Mutating a nanobody against a DmmA-like domain

The target is a dimethylamine monooxygenase subunit DmmA-like C-terminal domain-containing protein from Fictibacillus, possibly just one domain of it. The binder is a 125-residue nanobody, numbered sequentially rather than by an antibody scheme. All structures and binding outcomes here come from computation, not experiment.

Target sequence: MKKVRKYIIIADEKGLELLRPLFRHSMTVEMLSFNEELADQLARQKIGTYLYAALPWQQLAQVRKWAEDAGFSDEEAEYMGYGEKEQHVYCCRCHAVGKDTVKCGECGLLLELSDHYSSLHDAYLAYPVL

Starting nanobody: QVQLVESGGGLVQAGGSLRLACIASGRTDSLINMAWFRQAPGKEREFVAAIRLSDGSTYYGESVKGRFTISRDNAKNTVYLQMNRLKPEDTAVYFCAASNIKIIIPSSILLYEFWGQGTQVTVSS

This is the structural model for those sequences.
Amino acid sequence: MKKVRKYIIIADEKGLELLRPLFRHSMTVEMLSFNEELADQLARQKIGTYLYAALPWQQLAQVRKWAEDAGFSDEEAEYMGYGEKEQHVYCCRCHAVGKDTVKCGECGLLLELSDHYSSLHDAYLAYPVL
Amino acid sequence: QVQLVESGGGLVQAGGSLRLACIASGRTDSLINMAWFRQAPGKEREFVAAIRLSDGSTYYGESVKGRFTISRDNAKNTVYLQMNRLKPEDTAVYFCAASNIKIIIPSSILLYEFWGQGTQVTVSS
Repeated sequence: MKKVRKYIIIADEKGLELLRPLFRHSMTVEMLSFNEELADQLARQKIGTYLYAALPWQQLAQVRKWAEDAGFSDEEAEYMGYGEKEQHVYCCRCHAVGKDTVKCGECGLLLELSDHYSSLHDAYLAYPVL
Repeated sequence: QVQLVESGGGLVQAGGSLRLACIASGRTDSLINMAWFRQAPGKEREFVAAIRLSDGSTYYGESVKGRFTISRDNAKNTVYLQMNRLKPEDTAVYFCAASNIKIIIPSSILLYEFWGQGTQVTVSS
């Protein structure tokens, strides 16, 4: 396992509460802000840098994209989202989870979205329209 | 598991001096960074100074550089802030903060886990 020289933290106050249990004594830490300069700041990071990011889901998705573009692998970063997620639908026919509320992307059936949310699938249940 | 207690605050005339102390107790041997922050009424908490306990490196906010000096005792459980040439804008509650991680940018306030309750410094004109 490679030695981590520096940890980059990208978090708001709530996100930092989620990350704090992961901190270990003697970690070397630099905190960066979610702003217009972040993509460039990530691109300038050297080998041996580990990333922790904890933000609302929409902001986190952007940070993940920038970190991946900067060359951070899955083994060099951890992402923790919170708050409301993008709404997803669960196709009750084929059990796929997708974003399209009208048509299942997996089986192609037309869907009727219900008002029932499934915590198991993190999605609203949708039933085929025959 | 670390407690910080500040002392030395008070009322002083502009141009005067004060020395604040922050005494750490508990598991102090794990502390790496100690710092002073301040908060004036209606303003956000502002970085004042920090010291890295391992090597004694010091860092200062731009508004206090040259006037304030942070230092530590030999046991590294007490940190001092010598405040010289005080100005009315230095009026604030001064908080001691500490961390057991190495903070590259000492003004990163959210990275300090341990905090004192603060001591009032009032500089009259």

The starting design sits mainly on its CDR3. The backbones of binder Lys102 and Ile104 hydrogen-bond to target Met27 and Val29, running alongside a strand. Binder Ile101, Leu110 and Leu111 cover a hydrophobic patch made of target Leu16, Phe23, Met27, Val29 and Met31. Binder Ile105 rests on target Glu30, and binder Glu113 on the helix residue Arg20. At the edge, binder Ser30 and Ile32 of CDR1 join Asn100 against the target's His25 and Ser26.

Each step mutates the binder and is compared with the incumbent, the best design so far.

Step 1. Ser30Tyr/Ile32Ala/Leu110Phe/Glu113Ile comes out far behind in the prediction. No reliable pose emerges, so there are no new contacts to read. Phenylalanine may fit poorly where leucine lay against target Glu13, Leu16 and Met31, and isoleucine removes a negative charge beside target Arg20, but the four effects cannot be separated.

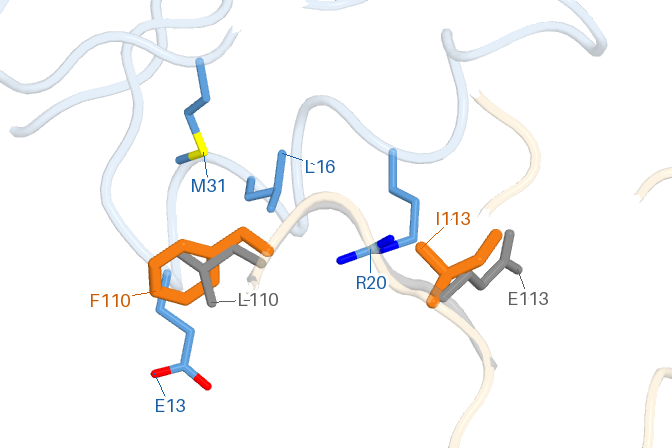
Leu110Phe and Glu113Ile, overlaid on the earlier pose near target Glu13, Leu16, Arg20 and Met31, with old side chains gray, new ones orange and target residues blue. Each close-up shows one of several predicted models, with close polar atoms joined by dashes; the text follows the consensus of the predictions, so the two can differ.

Step 2. Leu110Met is predicted to be tolerated, with essentially no change. Methionine keeps the packing on target Glu13, Leu16 and Met31 and the backbone hydrogen bond to Arg20, and it also reaches Asp12. A flexible hydrophobic chain seems to serve as well as leucine, with no evident reward for the extra contact. The starting design remains the incumbent.

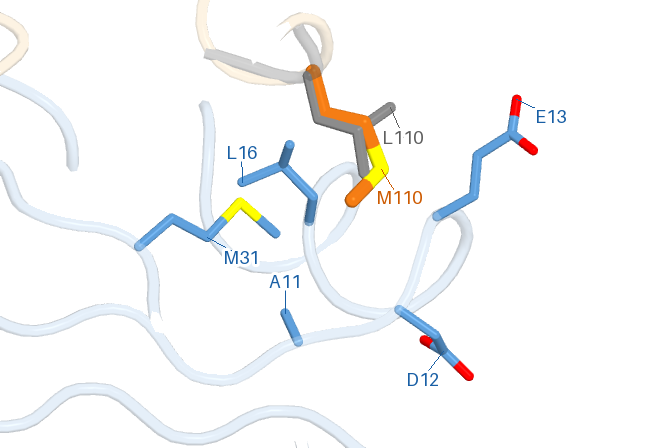
Leu110Met beside target Asp12, Glu13, Leu16 and Met31.

Step 3. With Ser30Ala/Ile101Leu/Ile105Thr/Tyr112Asp, predicted affinity falls sharply. The variant cannot be placed with confidence. Ile101 had filled the space against target Phe23, Met27 and Val29, and Ile105 had leaned on target Glu30. Tyr112 had no steady target contact, so any harm from replacing it would probably act through the nanobody's own structure.

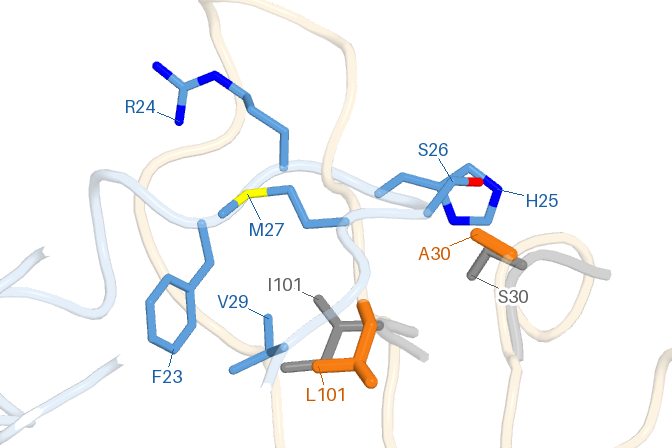
Ile101Leu and Ser30Ala, overlaid on the earlier pose near target Phe23, His25, Met27 and Val29.

Step 4. Glu113Asn is predicted to bind worse. Glutamate lay against target Arg20, whereas the shorter, neutral asparagine only grazes it. As this is a single mutation, the cost belongs to position 113, and it probably reflects lost reach, lost charge complementarity or both.

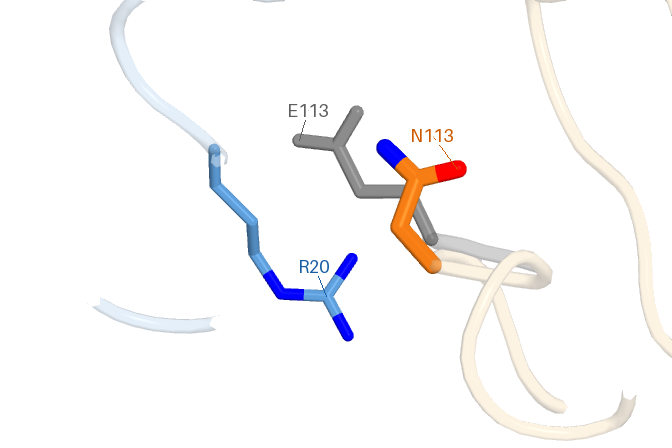
Glu113Asn next to target Arg20.

Step 5. For Ile32Met/Ile101Met/Ser108Ile/Leu110Phe, the predicted effect is strongly negative. The binding mode becomes uncertain. Two side chains on the hydrophobic patch, 101 and 110, change shape at once, while isoleucine adds bulk where Ser108 only brushed target Met31. Keeping the patch's partners hydrophobic is apparently not enough, though no one mutation can be blamed.

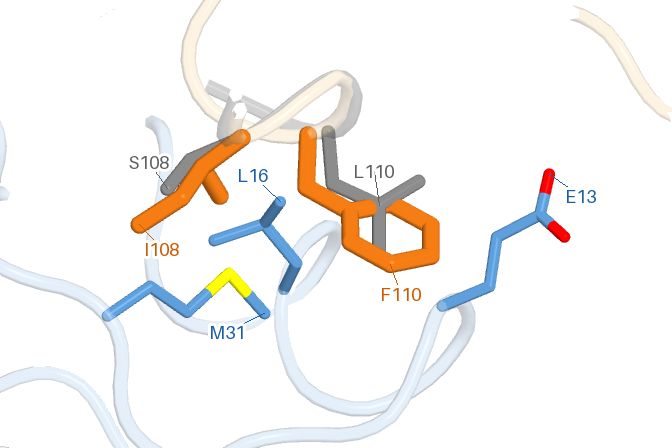
Leu110Phe and Ser108Ile, overlaid on the earlier pose near target Glu13, Leu16 and Met31.

Step 6. Asn100Arg/Ile103Glu/Ile104Leu/Leu110Phe is predicted to be very damaging. It yields no dependable pose. Asn100 had hydrogen-bonded to target His25 and Ser26, and Ile104 had paired with target Val29, so the changes fall along the segment that follows the strand. Phenylalanine at 110 again accompanies a large loss, which makes it suspect, but it has not been tested alone.

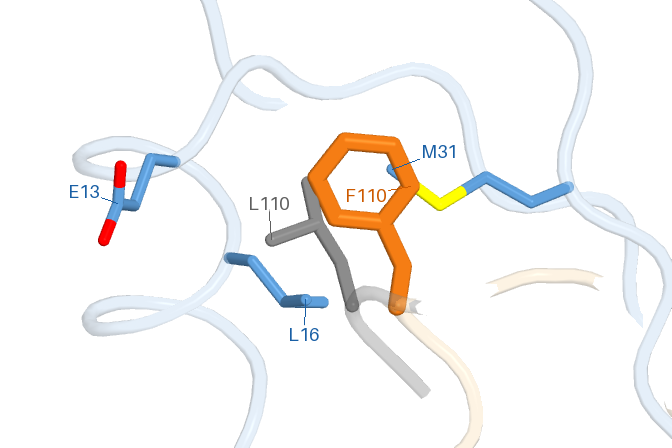
Leu110Phe, overlaid on the earlier pose near target Glu13, Leu16 and Met31.

Step 7. Lys102Leu/Ile104Glu comes out behind in the prediction. Leu102 keeps lysine's backbone bonds and its packing on target Thr28. Glu104 keeps the backbone bond to target Val29 but stops packing on Lys6, Thr28 and Val29, leaving an acid against the target's acidic Glu30. Elsewhere, binder Ile101 loses target Met27 and binder Leu110 loses target Leu16. The contacts point to position 104 as the likelier cause, without isolating it.

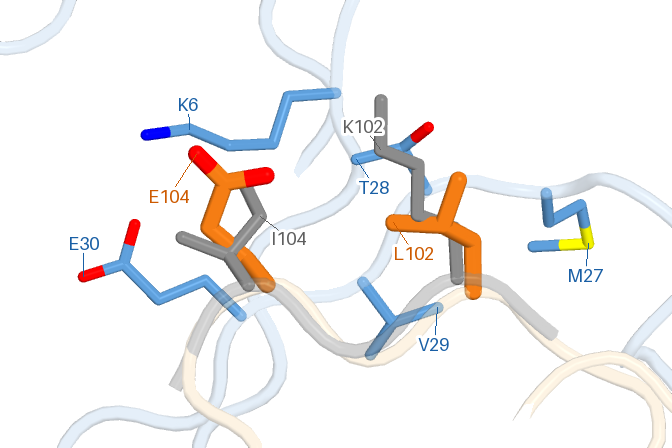
Ile104Glu and Lys102Leu along target Lys6, Thr28, Val29 and Glu30.

Step 8. Under Ile32His/Leu110Val, predicted affinity drops steeply. No trustworthy complex is obtained. Valine may be too short to span target Glu13, Leu16 and Met31 as leucine and methionine do. Histidine also puts a polar ring where isoleucine met target Ser26, and either change could be responsible.

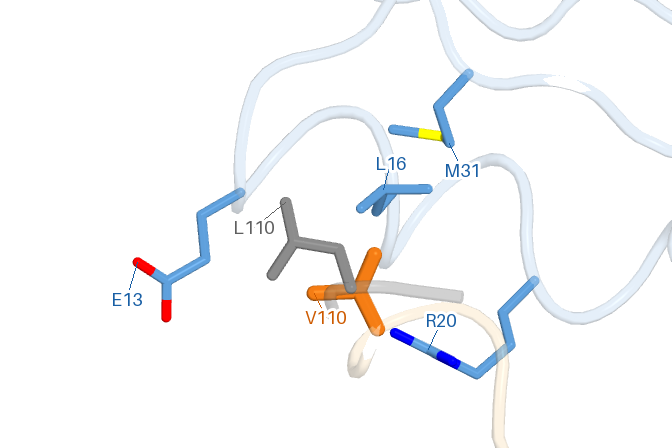
Leu110Val facing target Glu13, Leu16, Arg20 and Met31.

Step 9. Ser30Ile is predicted to be advantageous. The backbone hydrogen bond to target His25 survives, and the larger side chain now packs against that histidine too. Nonpolar contact with the exposed ring is a plausible source of the gain. This variant becomes the incumbent.

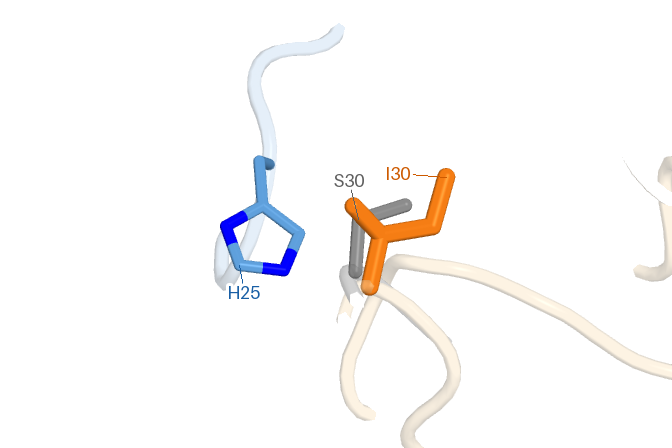
Ser30Ile beside target His25.

Step 10. Ile30His/Asn100Ser/Lys102Tyr/Leu110Asn is predicted to bind much worse. Its position on the target is unresolved. The set removes the isoleucine just gained, alters two residues that make backbone bonds to target Ser26, Met27 and Val29, and brings a polar amide to target Leu16 and Met31. That last change is a poor chemical match, though its share of the loss is unknown.

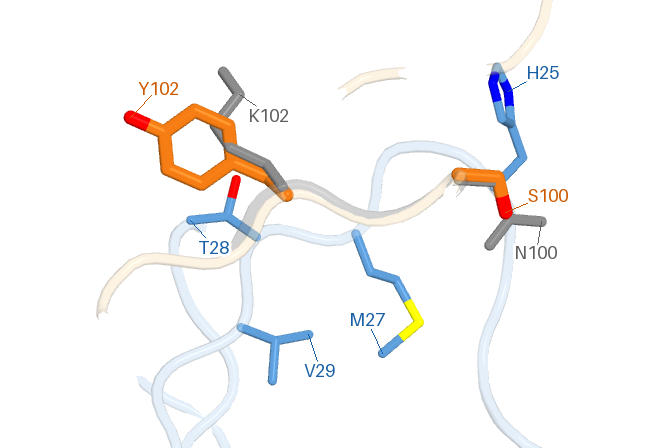
Lys102Tyr and Asn100Ser, overlaid on the earlier pose near target His25, Met27, Thr28 and Val29.

Step 11. Lys102Asp/Ile104Val comes out ahead in the prediction. Asp102 retains the backbone bonds to target Met27 and Val29 and adds a hydrogen bond to Thr28, whose hydroxyl suits a carboxylate. Val104 gives up packing on target Lys6 and Thr28 but, unlike the glutamate of step 7, still packs on Val29. Its branched shape also suits an extended backbone. The pair shares the credit and joins Ile30 in the incumbent.

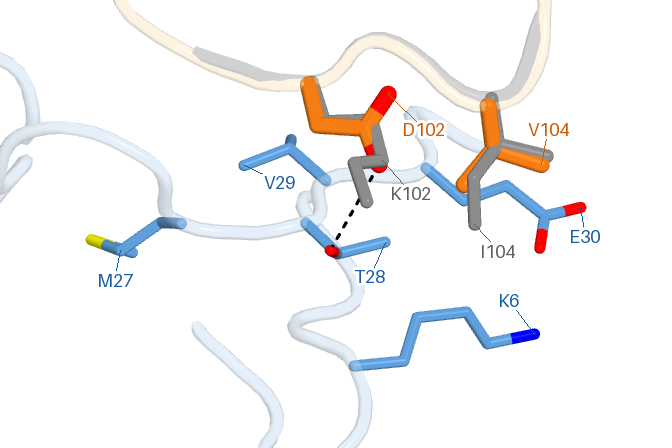
Ile104Val and Lys102Asp along target Lys6, Thr28, Val29 and Glu30.

Step 12. The predicted effect of Ile30Ser/Asn100Pro/Asp102Pro/Ser108Glu is heavily negative. No convincing pose remains. Proline has no backbone NH to donate and restricts the chain's shape, so it probably disrupts the pairing of position 102 with target Met27 and Val29, and perhaps that of 100 with Ser26. Undoing the earlier gain at 30 and adding a charge near target Met31 may also contribute.

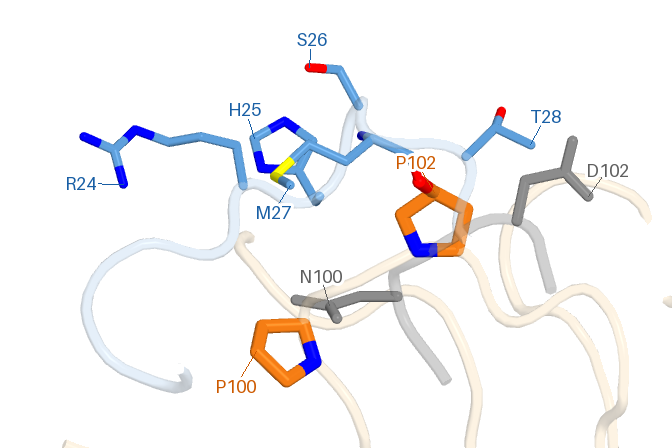
Asp102Pro and Asn100Pro near target His25, Ser26, Met27 and Thr28.

Step 13. Ile30Asn/Asp102Val/Val104His/Leu111Trp falls far behind in the prediction. The complex is too uncertain to inspect. Valine cannot make aspartate's side-chain hydrogen bond to target Thr28, and histidine replaces a compact residue on the strand. Tryptophan may overfill the space Leu111 occupied among target Leu16, Phe23, Val29 and Met31. None of these explanations is tested separately.

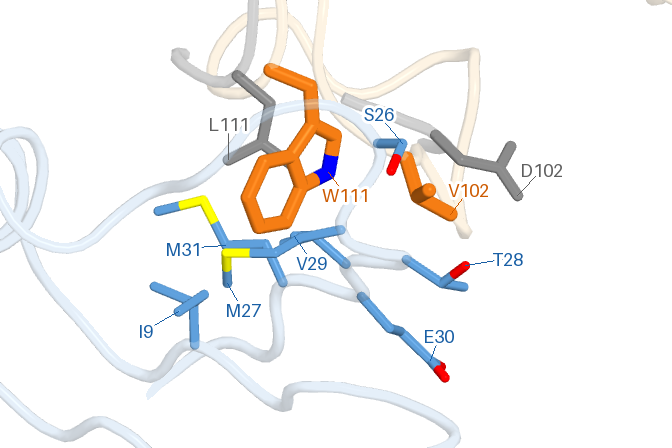
Leu111Trp and Asp102Val, overlaid on the earlier pose near target Met27, Thr28, Val29 and Met31.

Step 14. Ile103Lys, on its own, is predicted to be severely damaging. The variant has no well-defined pose, although Ile103 made only slight contact with target Val29. The contacts do not explain so large a loss. One possibility is that this hydrophobic residue supports the shape of CDR3 between the backbone bonds at 102 and 104, which would also fit the result with glutamate in step 6.

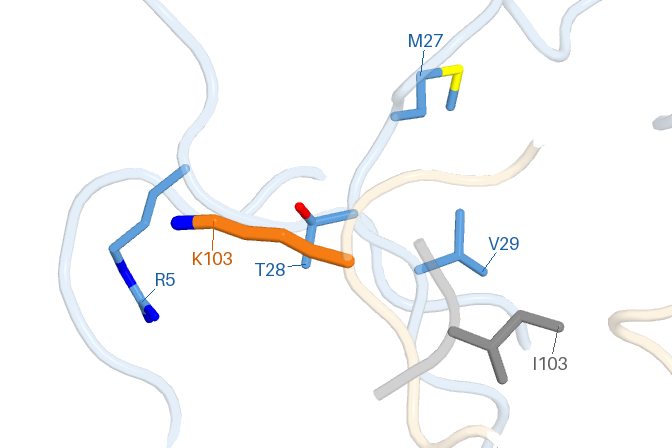
Ile103Lys, overlaid on the earlier pose near target Arg5, Met27, Thr28 and Val29.

Step 15. With Ile32Ala/Asn33Asp/Ile101Val/Leu110Met, predicted affinity rises. Val101 still covers target Phe23, Met27 and Val29, and Met110 adds target Asp12, as it did without benefit in step 2. Ala32 leaves target Ser26 and just skims His25, while position 33 has no steady contact before or after. Binder Glu113 regains its packing on target Arg20, but hydrogen bonds are lost between binder Asn100 and target Ser26 and between binder Asp102 and target Thr28. These mixed changes do not clearly account for the gain. All four mutations enter the incumbent.

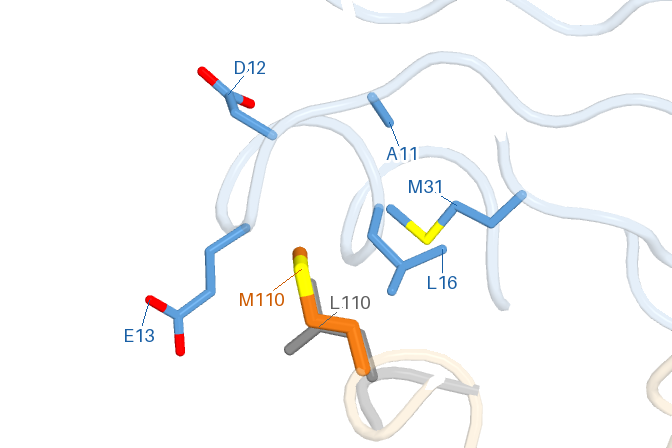
Leu110Met against target Asp12, Glu13, Leu16 and Met31.

Step 16. Asp29Asn/Asn100Ser/Val104Thr/Leu111Trp is predicted to bind far worse. No credible placement is found. Binder Asp29 and Asn100 had only marginal contacts around target His25, so suspicion falls more on the other two positions. Threonine adds a hydroxyl where valine packed on target Lys6, Val29 and Glu30, and tryptophan may again crowd target Phe23, Val29 and Met31. The incumbent stands.

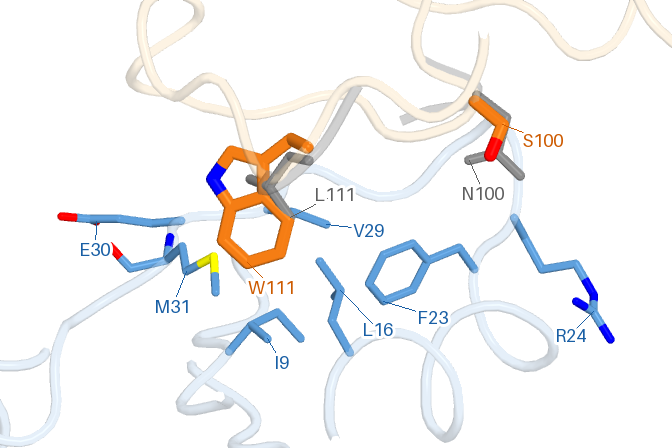
Leu111Trp and Asn100Ser, overlaid on the earlier pose near target Phe23, Arg24, Val29 and Met31.

The best design overall is the one from step 15, carrying Ser30Ile/Ile32Ala/Asn33Asp/Ile101Val/Lys102Asp/Ile104Val/Leu110Met. It is predicted to bind far better than the start, with a confidently modelled interface.

Final nanobody: QVQLVESGGGLVQAGGSLRLACIASGRTDILADMAWFRQAPGKEREFVAAIRLSDGSTYYGESVKGRFTISRDNAKNTVYLQMNRLKPEDTAVYFCAASNVDIVIPSSIMLYEFWGQGTQVTVSS

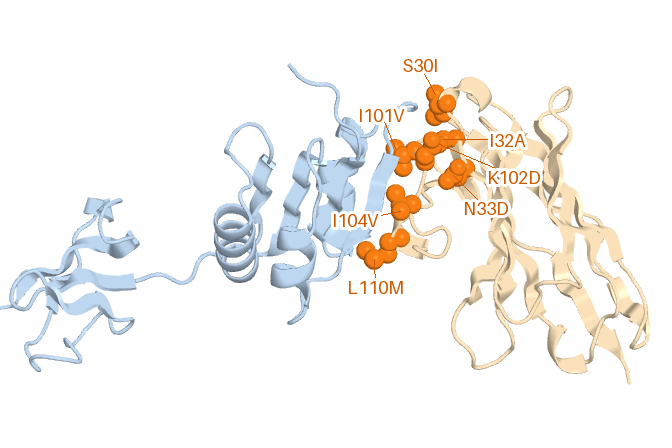
The whole final complex, with the target pale blue, the binder pale orange and side chains that differ from the start as orange spheres.

The predictions favor a CDR3 that pairs its backbone with target Met27 and Val29 through positions 102 and 104. Aspartate and valine work well there together, although the bond from aspartate to target Thr28 does not persist. The target's hydrophobic patch is best served by moderate aliphatic side chains: valine or isoleucine at binder 101, leucine or methionine at 110, and leucine at 111. Glutamate at 113 is favored opposite target Arg20, and isoleucine at 103 is worth keeping despite its scant contact. Binder Ile105 stays on target Glu30. In CDR1, isoleucine is preferred to serine at 30, though it makes no steady contact in the final model.

The clearest changes to avoid are lysine at binder 103 and asparagine at 113, each unfavorable alone in the predictions. Proline in the pairing segment, polar or charged residues at 104, aromatic rings at 110 or 111, and short or polar residues at 110 also look unfavorable, but that evidence comes only from combined mutations.